Mutating a nanobody against YedF

The target is the bacterial putative sulfur carrier protein YedF: MSQNIVPDFRLDMVGEPCPYPAVATLEAMPQLKKGQILEVVSDCPQSINNIPLDAQNHGYTVLDIQQDGPTIRYLIQR

The starting nanobody, numbered sequentially along the chain: QVQLVESGGGLVQAGGSLRLSCAASGSDSDNKPKGWYRQAPGKERELVAAIFELGVKLYADSVKGRFTISRDNAKNTVYLQMNSLKPEDTAVYYCNFKDLDDEFSLGNDKDYWGKGTPVTVSS

Modelled complex:
């Protein structure tokens, strides 16, 4: 909470079933310049497994994962 | 060969709205990624919004909640609805259509670009 990272781009996937939040993340990340940060918001439970694994496999850095009830917020750096 | 023509720009007071259109002449690839970029004087061109093959929409943090990208495949047209405009939105707005190649990234040399439509937001 004390960390206040401001993303460069936002991707709202609330209401979308898995695996679409992860698929959308992989579509969006190449659009960022190196070092830019994407915020992804998801409420599908399996995104906690899928998004971090996909980011790691593509060489992106997961800076933060915050869960607030059913909503999970990811900050991913290119 | 695709040619893109932007329209809908102009001068508007802060708090106002504009709707930009980008029409493609020629054959366009259906659901290939499309986007809007802007460039203010003395600044680098920046991505404002994109719409991808599955209809997923990506927005720059500075415009989220105020701008909405959409497309009409029947008309080969992409739109940018700009609400709650601020003076810092002043720029030339360019549309970008992904070429037929199988690359994901917008902003490529191979992509189609419009000539730009200027938007000025006065305070």
């Amino acid at each position: 909470m004390s960390q206040n990272i401001v993303p460069d781009f936002r991707l709202d996937m609330v209401g979308e079933p898995c695996p679409y939040p992860a698929v959308a993340t992989l579509e969006a990340m190449p659009q960022l310049k190196k070092g830019q940060i994407l915020e992804v918001v998801s409420d599908c439970p399996q995104s906690i497994n899928n998004i971090p694994l996909d980011a790691q496999n593509h060489g992106y850095t997961v800076l933060d994962i915050q869960q607030d009830g059913p909503t999970i917020r990811y900050l991913i750096q290119r | 060969q695709v040619q893109l023509v932007e329209s809908g720009g102009g001068l508007v007071q802060a708090g106002g709205s504009l709707r930009l259109s980008c029409a493609a002449s020629g054959s366009d690839s259906d659901n290939k990624p499309k986007g809007w970029y802007r460039q203010a004087p003395g600044k680098e061109r920046e991505l404002v919004a994109a719409i991808f093959e599955l209809g997923v929409k990506l927005y720059a943090d500075s415009v989220k909640g105020r701008f909405t990208i959409s497309r009409d495949n029947a008309k080969n047209t992409v739109y940018l609805q700009m609400n709650s405009l601020k003076p810092e939105d002043t720029a030339v707005y360019y549309c970008n259509f992904k070429d037929l190649d199988d690359e994901f990234s917008l902003g490529n040399d191979k992509d189609y670009w419009g000539k730009g439509t200027p938007v000025t937001v006065s305070s």

All structures and binding effects here are computed rather than measured.

The first mutant is P33V/L54R. Binder P33, in CDR1, has no lasting target contact, and L54, in CDR2, only grazes target V23 and E27. The binder with both mutations is predicted to be a far stronger hit than the start, and becomes the incumbent. V33 still makes no lasting contact, while R54 forms a salt bridge with target E16 and packs against Y20. Arginine probably suits an acid beside an aromatic ring, though the mutations are not tested separately.

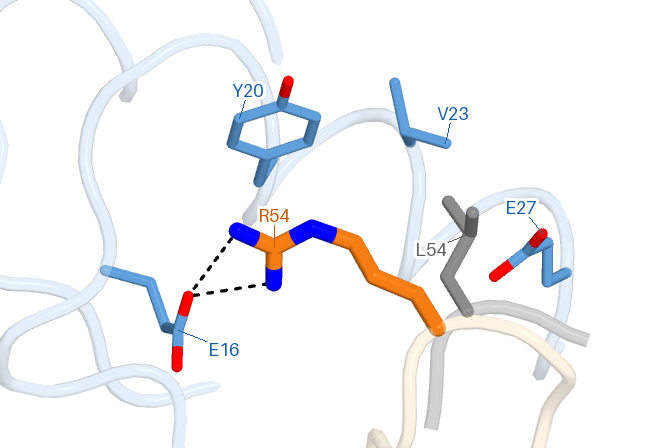
L54R near target E16, Y20, V23 and E27, with the old side chain gray, the new one orange and target residues blue. Dashes in these pictures mark polar contacts in a single prediction; the text follows the consensus of the predictions, so the two can differ.

Next is L58E. In CDR2, L58 rests against target F9, A28 and Q31. The computed verdict is sharply reduced binding, and the incumbent stays. No reliable pose emerges, plausibly because a carboxylate is costly to bury against the nonpolar F9 and A28.

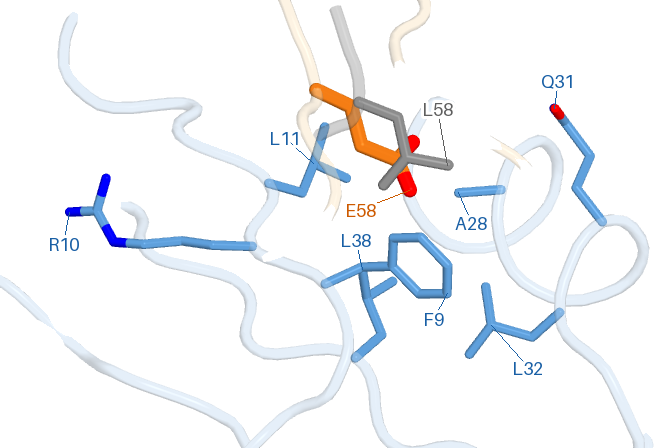
L58E with target F9, L11, A28 and Q31.

L58R puts a positive charge in place of the same leucine. With it, the binder is predicted to hold the target far more loosely, so leucine stays. Again the model finds no convincing pose. Both charges fare badly, which suggests that this patch prefers a hydrocarbon side chain.

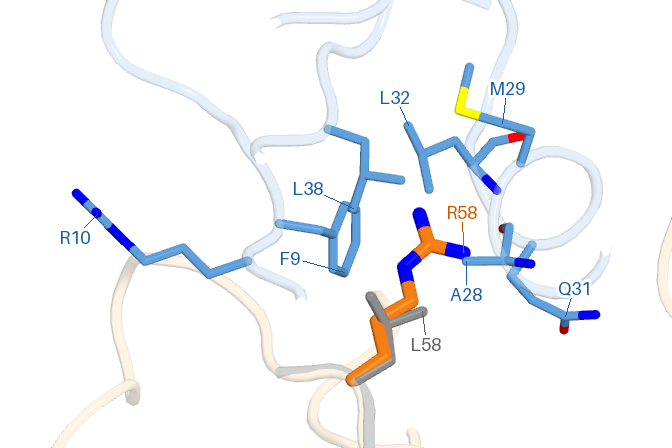
L58R laid onto the earlier design's pose, near target F9, A28 and Q31.

F52L/L58F swaps the side chains of two CDR2 residues. F52 lies against target E27, A28 and Q31, sharing the last two with L58. The predicted hit is comparable to the incumbent, which is retained. L52 packs on target L11, A24 and E27, and F58 on F9 and A28. The binder gains contacts with target E27 and Q31 but loses backbone hydrogen bonds to D8, R10 and K33, so gains and losses may cancel.

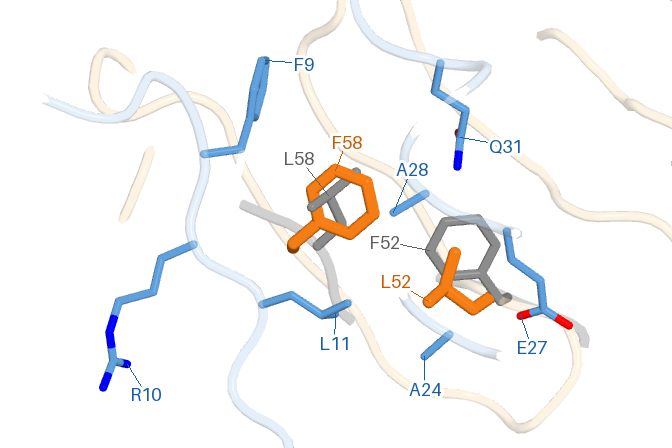
F52L/L58F with target F9, L11, A24, E27, A28 and Q31.

R54K/Y59W changes the arginine that meets target E16 and Y20, along with the CDR2 tyrosine whose backbone hydrogen-bonds to that of target R10. The prediction is reduced binding, and neither mutation is kept. W59 preserves the backbone bond, and K54 still touches Y20 but loses the salt bridge. The shorter reach of lysine is a likely cause, though W59 could contribute.

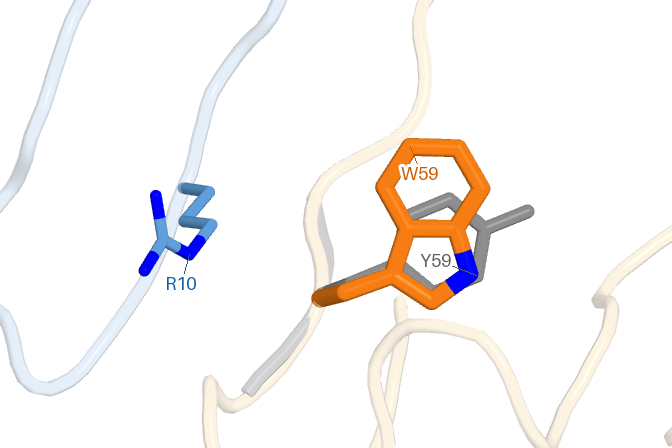
Y59W beside target R10.

F52Y adds a hydroxyl to the ring that meets target E27, A28 and Q31. In the model, the binder binds about as before, so F52 stays. Y52 touches the same residues, and its hydroxyl appears to add little.

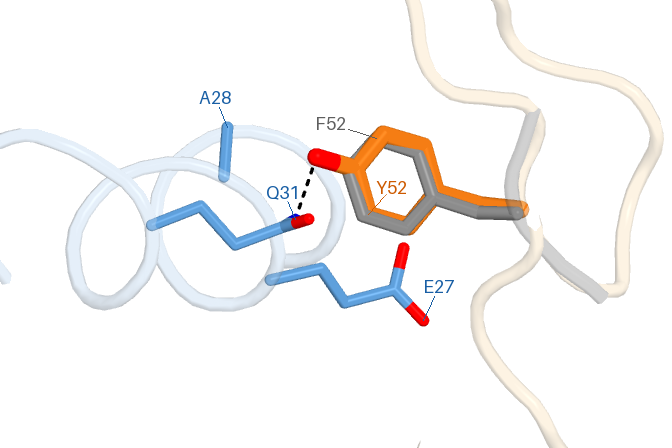
F52Y with target E27, A28 and Q31.

R54S/L58W shortens the partner of target E16 and Y20 and enlarges the residue on F9, A28 and Q31. This binder is predicted to be a far weaker hit than the incumbent, and is dropped. It has no dependable pose. Serine is too short to replace arginine and tryptophan may crowd its site, but their effects cannot be separated.

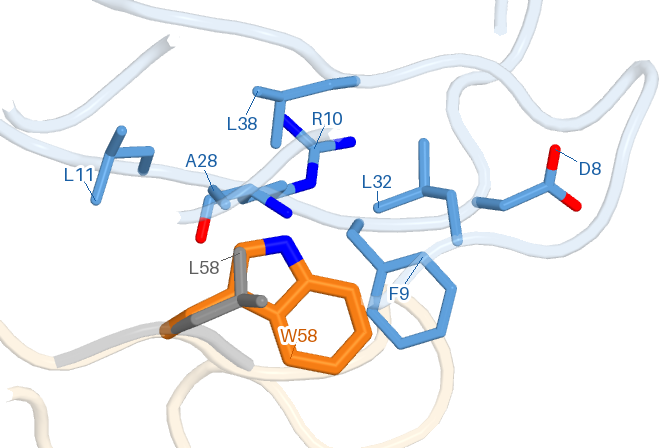
L58W laid onto the earlier design's pose, near target F9, L11 and A28.

L58F now replaces the leucine on target F9, A28 and Q31 while F52 remains. The computed verdict is greatly reduced binding, and the mutant is set aside. It cannot be placed on the target with confidence. Since F58 is tolerated alongside F52L, the smaller residue at 52 may make room for a ring at 58.

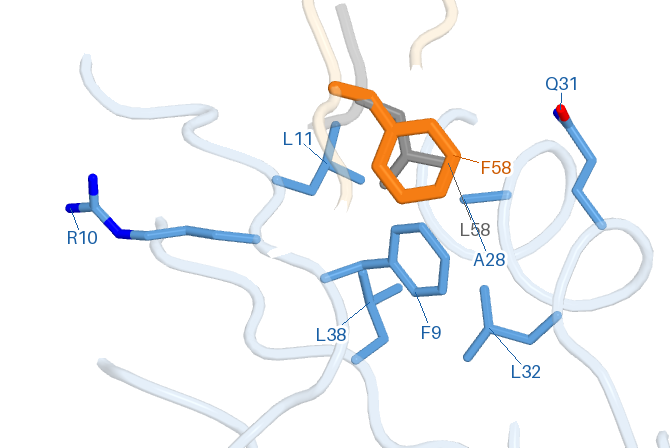
L58F with target F9, L11, A28 and Q31.

L58Y offers the same patch a tyrosine instead of leucine. The binder is expected to bind much more loosely, and L58 remains. There is no trustworthy pose here either, consistent with too little space for a ring while F52 is present.

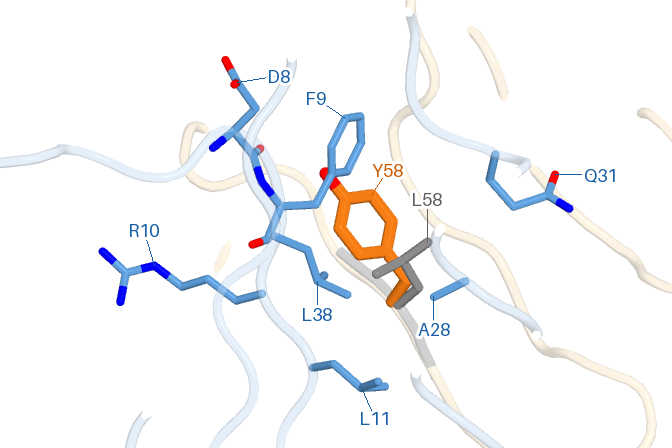
L58Y laid onto the earlier design's pose, near target F9, A28 and Q31.

L100F moves to CDR3, where L100 only brushes target E27 and Q31. The binder is a stronger predicted hit, and becomes the incumbent, now P33V/L54R/L100F. F100 packs against target E27 and P30. Binder V33 also reaches E27, Y37 hydrogen-bonds to Q31 and F52 meets L11, while R45 loses its backbone bond to target K33. The ring may help by covering more of the helix or by settling its neighbors.

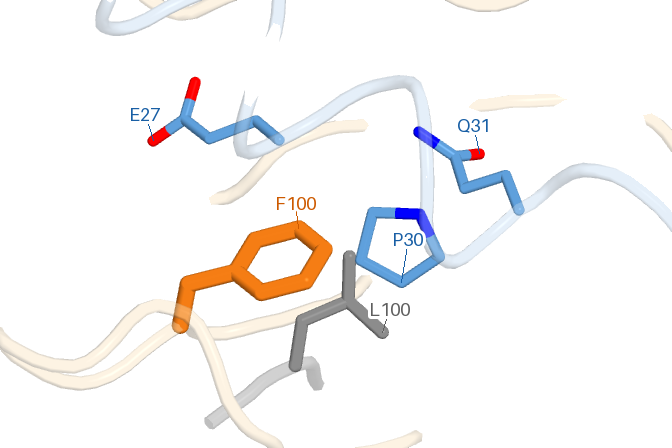
L100F with target E27, P30 and Q31.

G107E changes a CDR3 glycine with no persistent target contact. The prediction is essentially unchanged binding, and glycine is kept. E107 also stays clear of the target, which probably explains why the charge matters little.

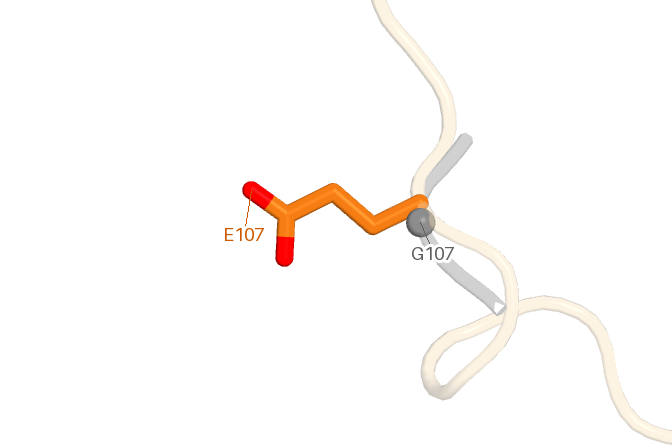
G107E, with no target residue close enough to draw.

R54F puts a ring in place of the arginine on target E16 and Y20. With it, the modelled binder holds the target far more loosely, so R54 stays. F54 makes no stable contact, and binder V33 and F52 lose some of their packing too. This single mutation supports the inference that arginine's salt bridge and packing anchor the loop.

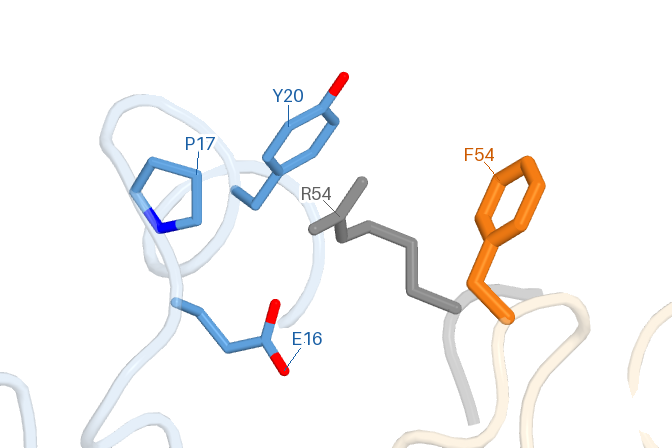
R54F near target E16, P17 and Y20.

D101R/G107E alters two CDR3 residues, neither in regular contact with the target. The predicted hit is weaker than the incumbent, and is not carried forward. The new side chains make no lasting contact either, yet binder F100 leaves target P30, F104 leaves V23, and E103 loses a backbone hydrogen bond to target H58. G107E alone is neutral, so D101R is the likelier cause, perhaps through a change in loop shape.

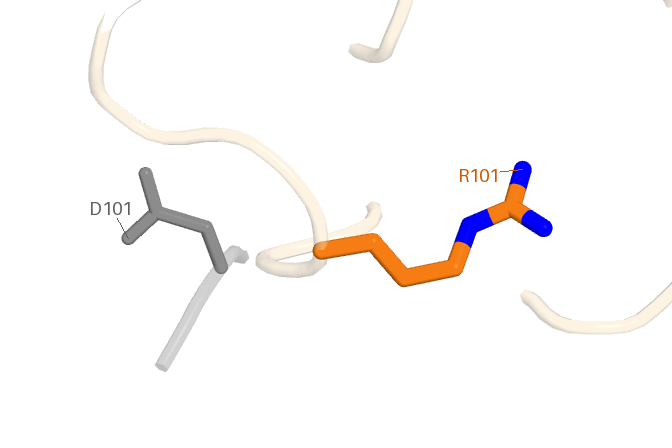
D101R, with no target residue close enough to draw.

F52W enlarges the ring that now lies on target L11, A24, E27 and A28. The computed verdict is binding about unchanged, and F52 is retained. W52 keeps that packing and adds a hydrogen bond to E27. The gain may be offset as binder V33 loses target E27 and Y37 loses Q31.

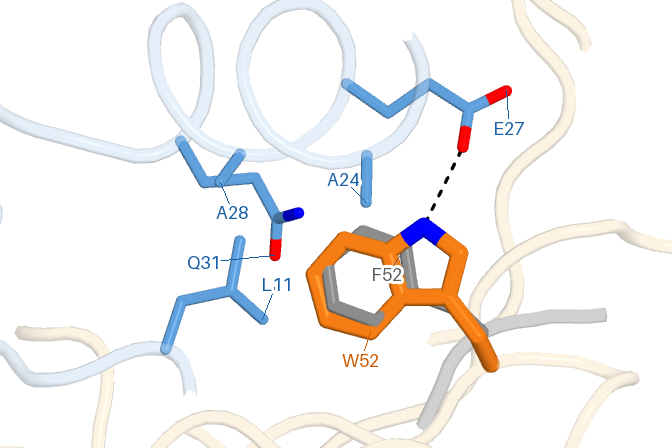
F52W with target L11, A24, E27 and A28.

F52V/F100H replaces both that ring and the one on target E27 and P30. The binder is predicted to bind far more loosely, and the incumbent stands. V52 touches only E27, H100 has no lasting contact, and binder R54 loses its salt bridge to target E16. Valine is probably too small to span the site, although either mutation could drive the loss.

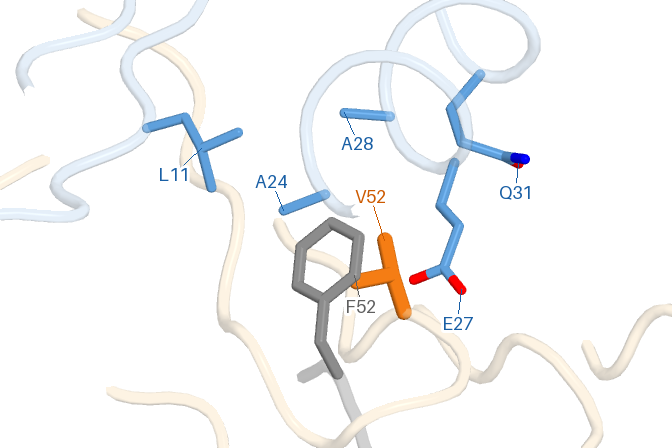
F52V with target L11, A24, E27 and A28.

V56A trims a CDR2 residue that sits against target M13 and E16. This binder is a stronger predicted hit, and takes over as incumbent with the earlier mutations retained. A56 still touches M13, and neighboring binder K57 gains a backbone hydrogen bond with the backbone of target D12. Binder R45 regains its bond to target K33, while E103 loses its bond to target H58. The smaller side chain likely lets CDR2 lie closer to the target strand.

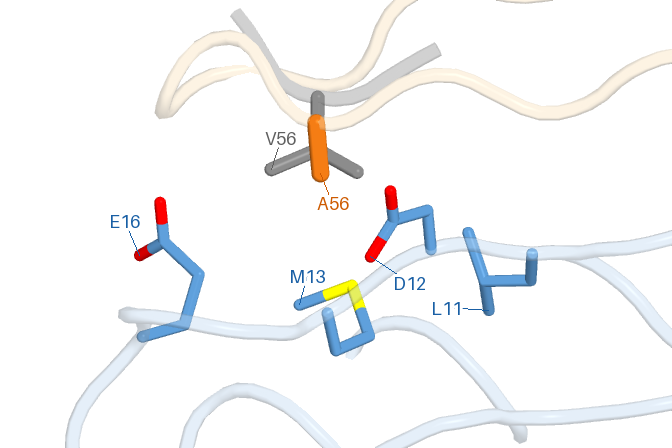
V56A with target L11, D12, M13 and E16.

F100R exchanges the ring on target E27 and P30 for a positive charge. The prediction is roughly unchanged binding, so F100 stays. R100 has no lasting contact, and binder V33, Y37 and R45 lose theirs, while F52 and L58 pick up target Q31. That rearrangement may compensate, and the ring's own packing seems dispensable in this background.

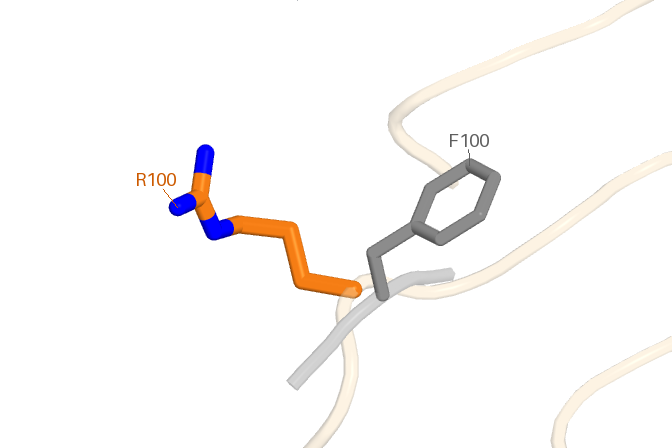
F100R, with the old binder laid onto the new pose and no target residue close enough to draw.

The best design overall is P33V/L54R/V56A/L100F, predicted to bind far better than the start and modelled with a confident interface: QVQLVESGGGLVQAGGSLRLSCAASGSDSDNKVKGWYRQAPGKERELVAAIFERGAKLYADSVKGRFTISRDNAKNTVYLQMNSLKPEDTAVYYCNFKDFDDEFSLGNDKDYWGKGTPVTVSS

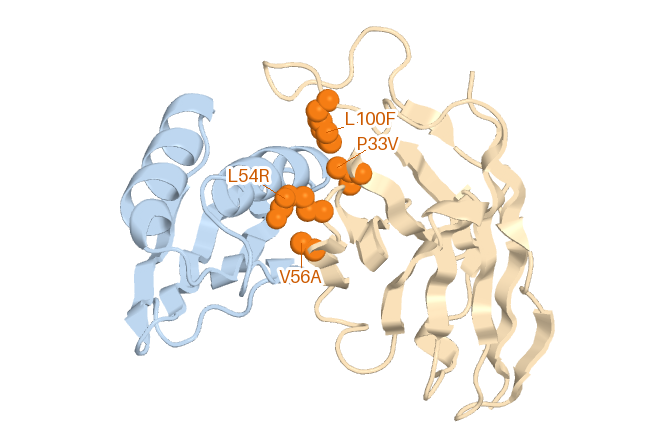
The final complex, with the target pale blue, the binder pale orange and side chains that differ from the start as orange spheres.

Against YedF, the predictions favor an interface built around CDR2. The backbones of binder K57, Y59 and D61 pair with target D12, R10 and D8, and a small alanine at 56, against target M13, seems to help. Position 54 does best with arginine, which reaches both target E16 and Y20. Position 58 favors leucine on target F9, L11 and A28, and position 52 a large hydrophobic residue over L11, A24, E27 and A28, where phenylalanine, tyrosine and tryptophan fare alike. In CDR3, phenylalanine at 100, beside target E27 and P30, outperforms leucine, though arginine is comparable.

The predictions disfavor charge at 58, a ring at 58 while F52 remains, and giving up R54. Shrinking 52 to valine and mutating D101 are also suspect, though each is seen only alongside another mutation.